Researcher: The target is a DUF2132 domain-containing protein from a Flavobacteriales bacterium.

Target sequence: MKRKTLVVMILELVEEYGWKELSELTRVSTFRKSPDFTTSLKYLHKTPSAKKKVEDLYFKMVTEKDSGNSIAVFSSVACEVYL

Starting binder: SEEEEIISGAISMAIRIHDFLEDLKEEIEKIIEERGEGSEEGRILKEFYRVLKKLIERLEKVLEILVRIRREERRRAREREREQ

Computed backbone of the complex, before any changes:
Amino acid sequence: MKRKTLVVMILELVEEYGWKELSELTRVSTFRKSPDFTTSLKYLHKTPSAKKKVEDLYFKMVTEKDSGNSIAVFSSVACEVYL
Amino acid sequence: SEEEEIISGAISMAIRIHDFLEDLKEEIEKIIEERGEGSEEGRILKEFYRVLKKLIERLEKVLEILVRIRREERRRAREREREQ
Repeated sequence: MKRKTLVVMILELVEEYGWKELSELTRVSTFRKSPDFTTSLKYLHKTPSAKKKVEDLYFKMVTEKDSGNSIAVFSSVACEVYL
Repeated sequence: SEEEEIISGAISMAIRIHDFLEDLKEEIEKIIEERGEGSEEGRILKEFYRVLKKLIERLEKVLEILVRIRREERRRAREREREQ
């Protein structure tokens, strides 16, 4: 998966939850210990299990926003990740 | 709000630039692998590759700042909505 796709996922997850809650929800301590995009992207690029947790949480968040009555524009990036 | 739209435009543009720089970095890496690192051309390309890596990192810091700003704007908007 391209670093571009991870950038968008992390950007939206951090905007929604913040670094601390993101770390708790994914069980990835890097987000709490080194709360910045560069360190997090490097870690996720090298760590498939952590990347999977981020992807799963991202998809859950997008799905819940759709159920919450928002006409959510599905990110074309999220569609690329699952296709 | 007008502020959120401006911030969102900047974030969108920064993401597109980030994607371009990552793609360029990958293409430069391929050329370095093909030509070998021992040539003068390979050394110049490696220096540019290091510059690209640093530029990408700085752009990621810019994105972090813009996301923080947009998060605050969205929080304020939600508070205004609740007060009505």

All structures and binding effects discussed here are computed, not measured.

The first variant changes the binder's glutamate 29 to aspartate, isoleucine 56 to glutamine and arginine 74 to lysine. Only Arg74 has a steady contact, a salt bridge with the target's Glu15. Are these mutations predicted to be worth keeping?

Modeller: Yes, predicted binding improves, and this becomes the template, the design that later variants build on. Lys74 keeps the salt bridge and the other two make no steady contact, so the contacts don't explain the gain.

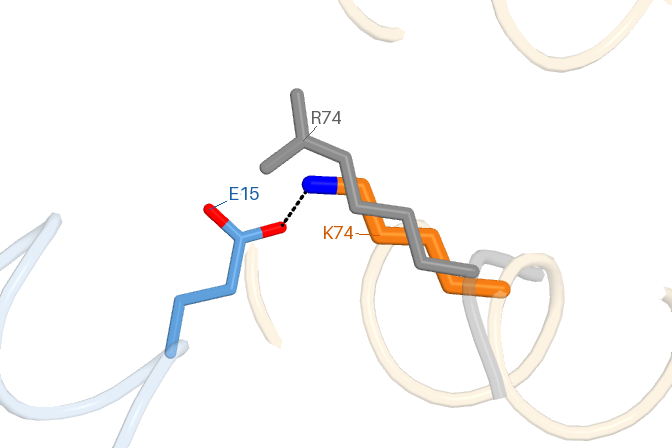
Arginine 74 to lysine beside the target's Glu15, with the old side chain gray, the new one orange and the target blue. Dashes in these pictures mark polar contacts in a single prediction; a bond that most other predictions lack is treated as absent in the text.

Researcher: Binder Ile15 packs against the target's Val8 and Leu11, while Glu60 hydrogen-bonds to its Thr38 and rests on its Leu41. With isoleucine 15 to valine and glutamate 60 to threonine, is the binder modelled as less sticky?

Modeller: Yes, far less, with no reliable pose. Both side chains get shorter and may lose their reach, but this variant cannot separate them.

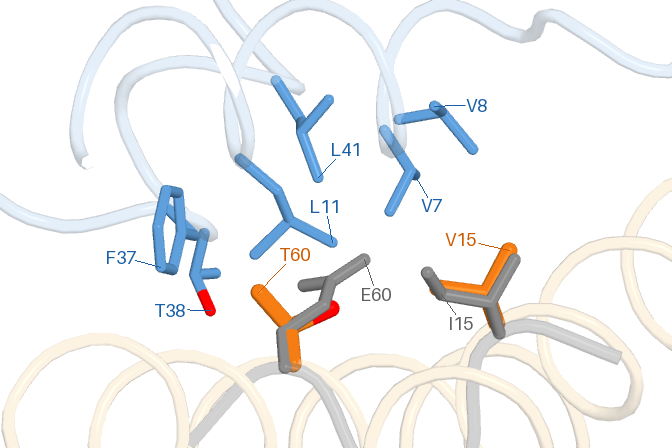
Isoleucine 15 to valine and glutamate 60 to threonine, with the target's Val8, Leu11, Thr38 and Leu41.

Researcher: Take glutamate 60 to threonine alone, at that same contact with the target's Thr38 and Leu41. Is predicted binding more or less avid than the template's?

Modeller: Far less avid, again without a dependable pose, so this mutation suffices for the loss. Threonine is short and branches next to the backbone, which may fit poorly here and is unfavorable in a helix.

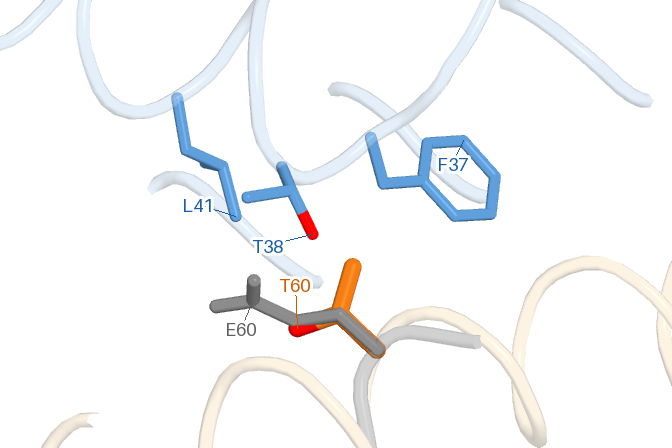
Glutamate 60 to threonine near the target's Phe37, Thr38 and Leu41.

Researcher: Would glutamate 60 to aspartate, the same charge on a shorter side chain, be worth adopting?

Modeller: No, computed binding declines. The pose shifts, and Asp60 hydrogen-bonds to the target's Thr38 and packs against its Phe37, but sits close to its Asp36. Repulsion between the two acids may contribute, as may the lost salt bridge from binder Glu57 to target Lys42.

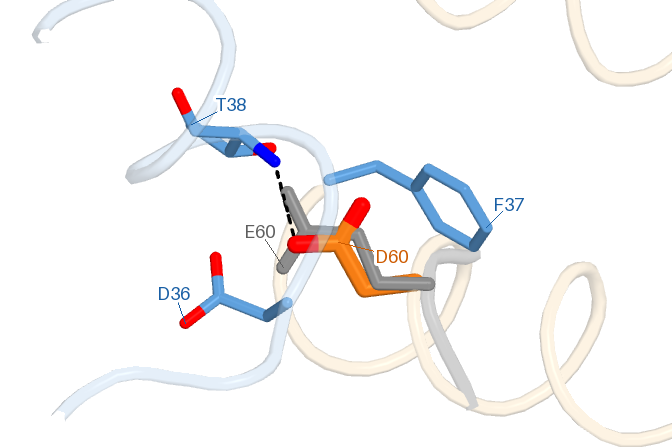
Glutamate 60 to aspartate with the target's Asp36, Phe37 and Thr38, the old binder overlaid on the new pose.

Researcher: Consider glutamate 57 to arginine, glutamate 60 to serine and glutamate 64 to asparagine. On the target, Glu57 touches Thr38 and pairs with Lys42, Glu60 bonds to Thr38, and Glu64 lies against Asp36 and Phe37. Does predicted stickiness drop?

Modeller: Yes, it drops, and the pose moves. Ser60 hydrogen-bonds to the target's Asp36 and nearby backbone, and Asn64 to its Trp19 and Pro35 backbone. Arg57 only grazes the target and forfeits the salt bridge. Lost contacts at 57 and 60 may outweigh the new bonds, though no mutation is isolated.

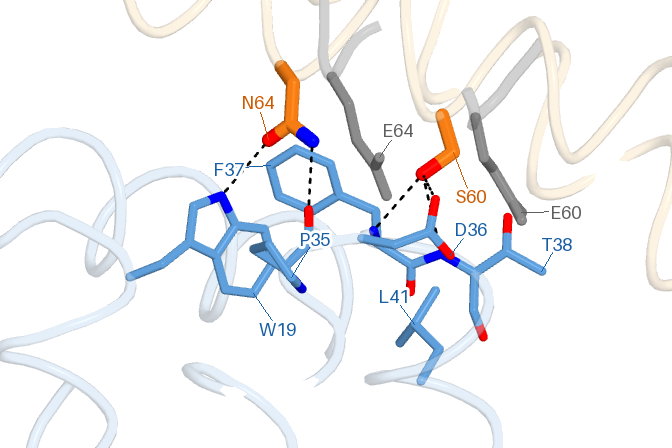
Glutamate 60 to serine and glutamate 64 to asparagine, with the target's Trp19, Pro35, Asp36, Phe37 and Thr38.

Researcher: What of aspartate 23 to isoleucine, glutamate 64 to arginine and lysine 74 to arginine? Asp23 has no steady partner, Glu64 hydrogen-bonds to the target's Phe37 backbone, and Lys74 pairs with its Glu15. More or less avid in the model?

Modeller: Much less avid, with no trustworthy placement. The starting binder accommodates Arg74, so I suspect Arg64. Its charge ought to suit the target's Asp36, but it may be too long for the site.

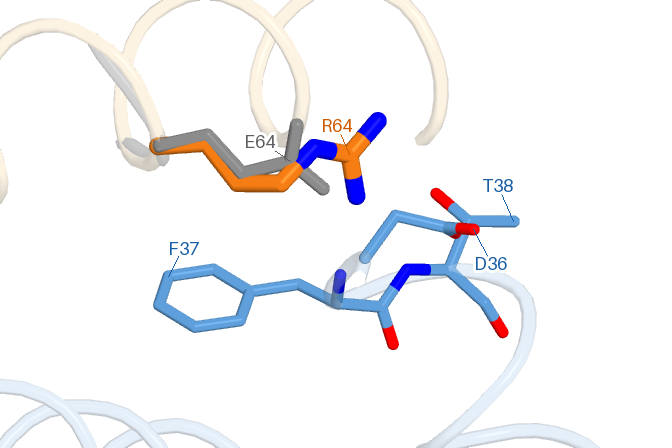
Glutamate 64 to arginine, overlaid on the template's pose near the target's Asp36, Phe37 and Thr38.

Researcher: Glu60 still meets the target's Thr38 and Leu41, and Lys74 its Glu15. Would glutamate 60 to histidine with lysine 74 to histidine be worth keeping?

Modeller: Yes, modelled binding improves, making this the template. His60 keeps a hydrogen bond to the target's Thr38 and packs against its Phe37, Thr38 and Leu41. His74 has no steady contact, and binder Glu57 loses its salt bridge. A ring that both packs and hydrogen-bonds plausibly explains the gain, though the mutations come together.

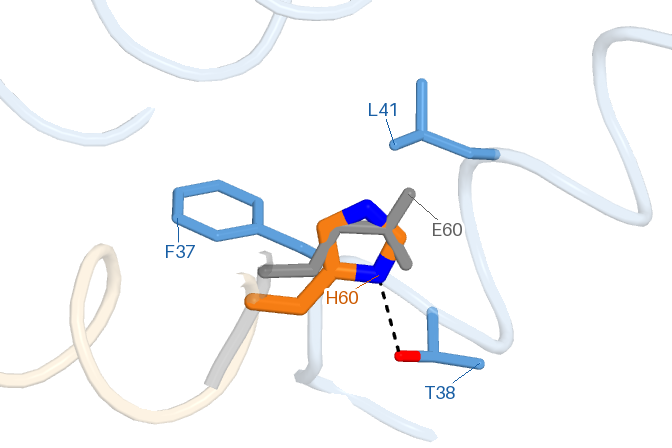
Glutamate 60 to histidine with the target's Phe37, Thr38 and Leu41.

Researcher: Glu57 rests on the target's Thr38, and Arg71 packs against its Glu15 and bonds to that residue's backbone. Do glutamate 57 to proline and arginine 71 to phenylalanine reduce predicted stickiness?

Modeller: Yes, sharply, and no convincing pose remains. Proline may disrupt the binder's second helix, and phenylalanine cannot make arginine's hydrogen bond. Either could be responsible.

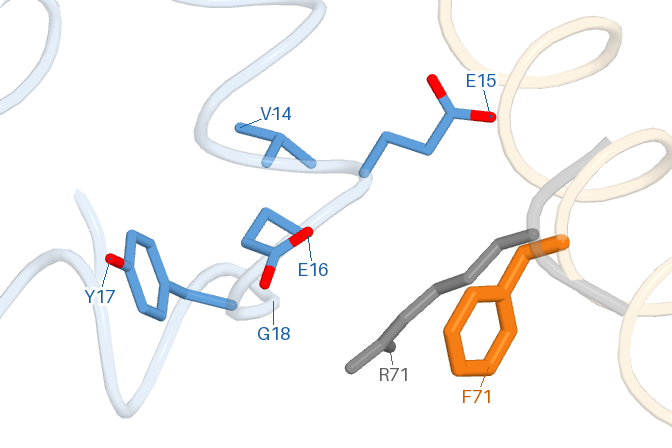
Arginine 71 to phenylalanine, overlaid on the template's pose near the target's Glu15, Glu16 and Tyr17.

Researcher: Now glutamate 64 to asparagine by itself. Glu64 packs against the target's Asp36 and Phe37 and bonds to the latter's backbone. Is computed binding more or less avid?

Modeller: More avid, so the template gains Asn64. It hydrogen-bonds to the target's Trp19 and Pro35 backbone and packs against its Trp19 and Phe37. The neutral amide probably helps by making these bonds while removing a negative charge beside the target's Asp36. Binder His74 also gains a hydrogen bond to target Glu15, while His60 leaves target Leu41. So a mutation from a losing combination can help in another setting.

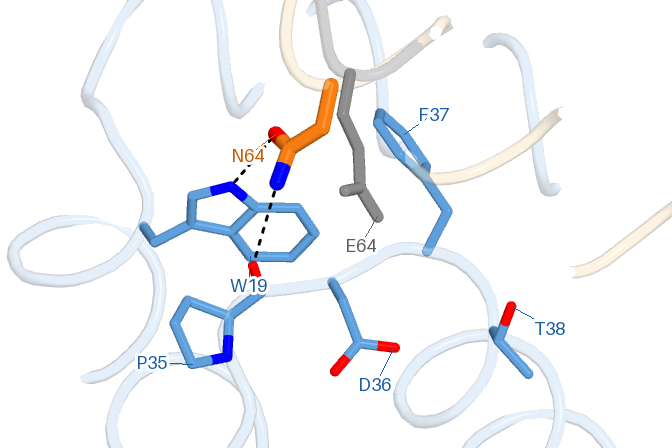
Glutamate 64 to asparagine with the target's Trp19, Pro35, Asp36 and Phe37.

Researcher: Would lysine 25 to arginine, lysine 30 to arginine and histidine 60 to threonine be worth adopting? Neither lysine has a steady contact, while His60 packs against the target's Phe37 and bonds to its Thr38.

Modeller: No, predicted binding falls steeply and the pose becomes uncertain. The lysine swaps are conservative, so threonine replacing the ring is the likelier cause.

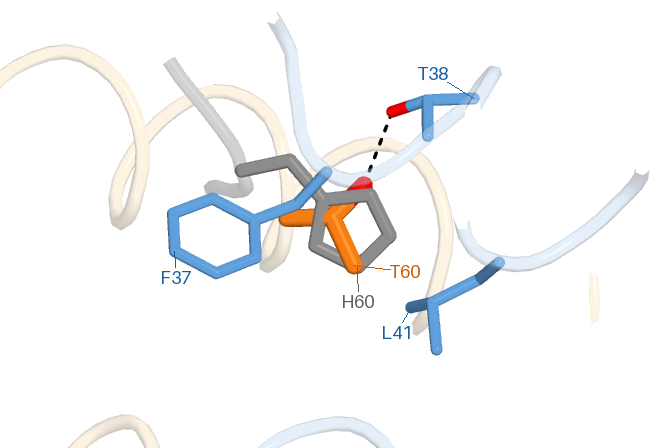
Histidine 60 to threonine near the target's Phe37, Thr38 and Leu41.

Researcher: Take serine 12 to glutamate, glutamate 57 to glutamine and glutamate 81 to alanine. Only Glu57 steadily touches the target, at Thr38. Is the binder expected to be less sticky?

Modeller: No, about equally sticky, and the template stays. Gln57 just brushes the target's Thr38 and the others have no steady partner, suggesting that these positions now contribute little.

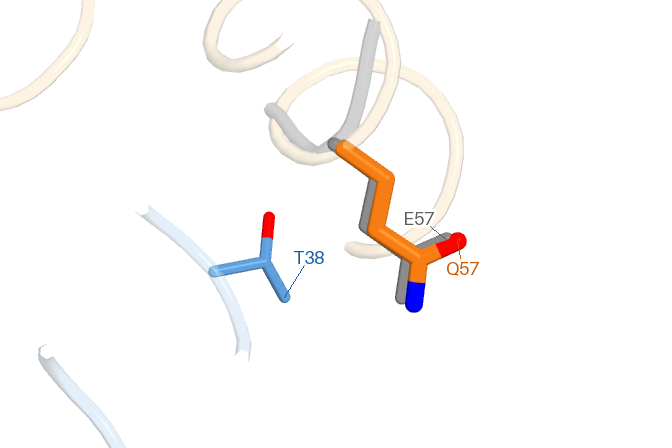
Glutamate 57 to glutamine beside the target's Thr38.

Researcher: His74 hydrogen-bonds to the target's Glu15. With histidine 74 to lysine, is modelled binding more or less avid?

Modeller: About equally avid, so His74 stays. Lys74 packs against the target's Glu15 and forms a salt bridge, apparently an even trade. That hints that position 60 supplied the gain from the two histidines.

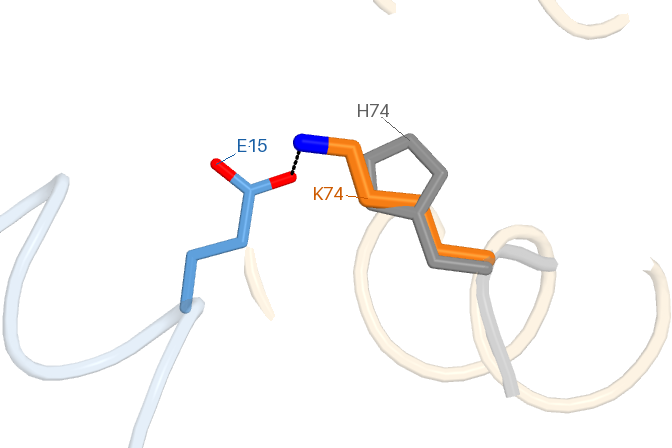
Histidine 74 to lysine beside the target's Glu15.

Researcher: Asp23 has no steady contact with the target. Is aspartate 23 to arginine worth keeping?

Modeller: Not especially; predicted binding barely changes, and it isn't adopted. Arg23 finds no partner either, which probably explains why reversing the charge matters so little.

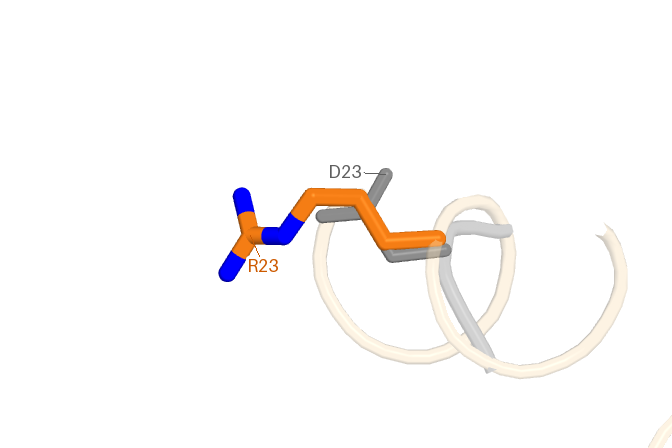
Aspartate 23 to arginine, with no target residue close enough to draw.

Researcher: Consider aspartate 19 to histidine, asparagine 64 to valine and histidine 74 to lysine. On the target, Asp19 grazes Val7, Asn64 bonds to Trp19 and Pro35, and His74 bonds to Glu15. Does computed stickiness fall?

Modeller: Yes, greatly, leaving no credible pose. Lys74 alone is tolerated, which points to the other two. Valine cannot make asparagine's side-chain hydrogen bonds, but His19 may share the blame.

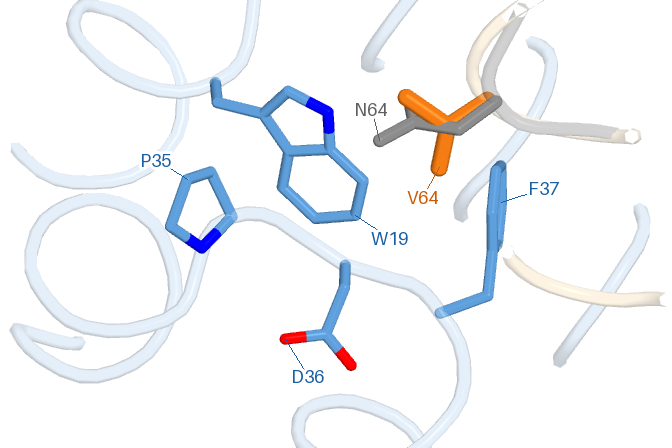
Asparagine 64 to valine, overlaid on the template's pose near the target's Trp19, Pro35 and Phe37.

Researcher: And histidine 60 to threonine alone, where the ring meets the target's Phe37 and Thr38? More or less avid in the prediction?

Modeller: Far less avid, with no settled pose. Every variant with Thr60 loses its pose, whereas those with serine or aspartate keep a shifted one. Threonine's branched shape therefore seems to matter beyond its short reach.

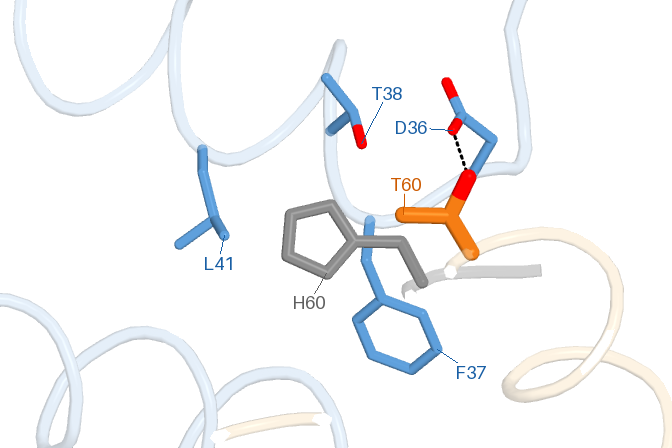
Histidine 60 to threonine with the target's Asp36, Phe37, Thr38 and Leu41.

Researcher: Would asparagine 64 to threonine, valine 67 to leucine and arginine 71 to glutamine be worth adopting? On the target, Asn64 bonds to Trp19 and Pro35, Val67 packs against Leu11, Val14 and Glu15, and Arg71 bonds to the backbone of Glu15 and Tyr17.

Modeller: No, modelled binding declines. Leu67 keeps the same partners, but Thr64 only packs against the target's Phe37 and Gln71 against its Glu15. The hydrogen bonds lost at both positions, and at binder His74, are the likely cost.

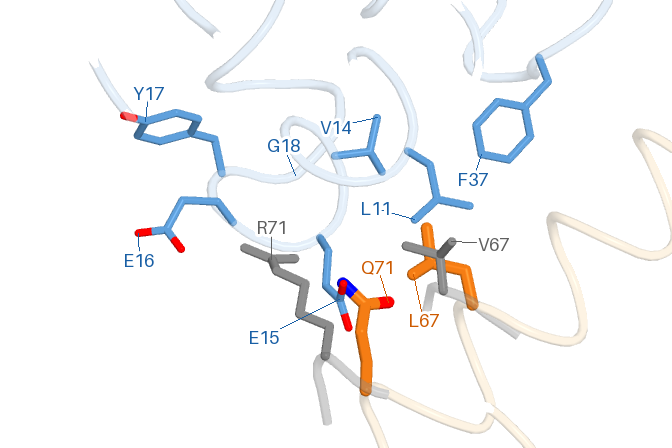
Valine 67 to leucine and arginine 71 to glutamine, with the target's Leu11, Val14, Glu15 and Tyr17.

Researcher: Take aspartate 19 to glutamate, leucine 63 to tyrosine and arginine 70 to serine. On the target, Asp19 skims Val7, Leu63 packs against Leu11 and Phe37, and Arg70 pairs with Glu15. Is the binder predicted to be less sticky?

Modeller: Yes, far less, and it cannot be placed reliably. Tyrosine may crowd the hydrophobic patch, and serine cannot form the salt bridge, but their effects aren't separable.

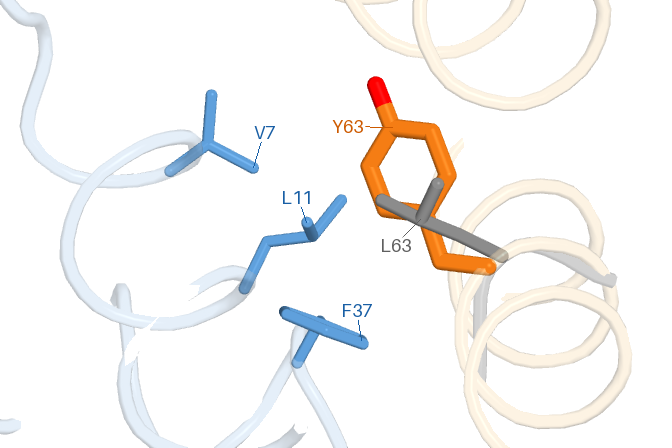
Leucine 63 to tyrosine, overlaid on the template's pose near the target's Val7, Leu11 and Phe37.

Researcher: Which design comes out best overall?

Modeller: The template carrying Asp29, Gln56, His60, Asn64 and His74. It is predicted to bind far better than the starting binder, with a confidently modelled interface.

Final binder: SEEEEIISGAISMAIRIHDFLEDLKEEIDKIIEERGEGSEEGRILKEFYRVLKKLQERLHKVLNILVRIRREEHRRAREREREQ

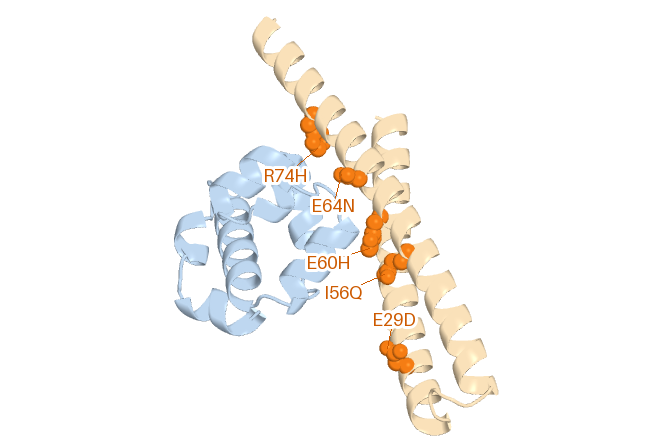
The whole final complex, with the target pale blue, the binder pale orange and the changed side chains as orange spheres.

Researcher: What does this target want from a binder?

Modeller: The predictions favor hydrophobic packing bordered by hydrogen bonds. Binder Ile11, Ile15, His18, Leu63 and Val67 cover the target's Val7, Val8, Leu11, Val14 and Phe37, mostly with aliphatic side chains. Position 60 does best with histidine, which packs against the target's Phe37 and bonds to its Thr38. Position 64 does best with asparagine, a neutral amide reaching the target's Trp19 and Pro35 backbone. Around the target's Glu15, the favored designs keep arginines at 70 and 71, with histidine or lysine at 74.

The predictions argue against threonine at 60 and against acids close to the target's Asp36. On evidence from combined mutations only, they also discourage proline at 57, tyrosine at 63, arginine, valine or threonine at 64, and replacing Arg70 or Arg71.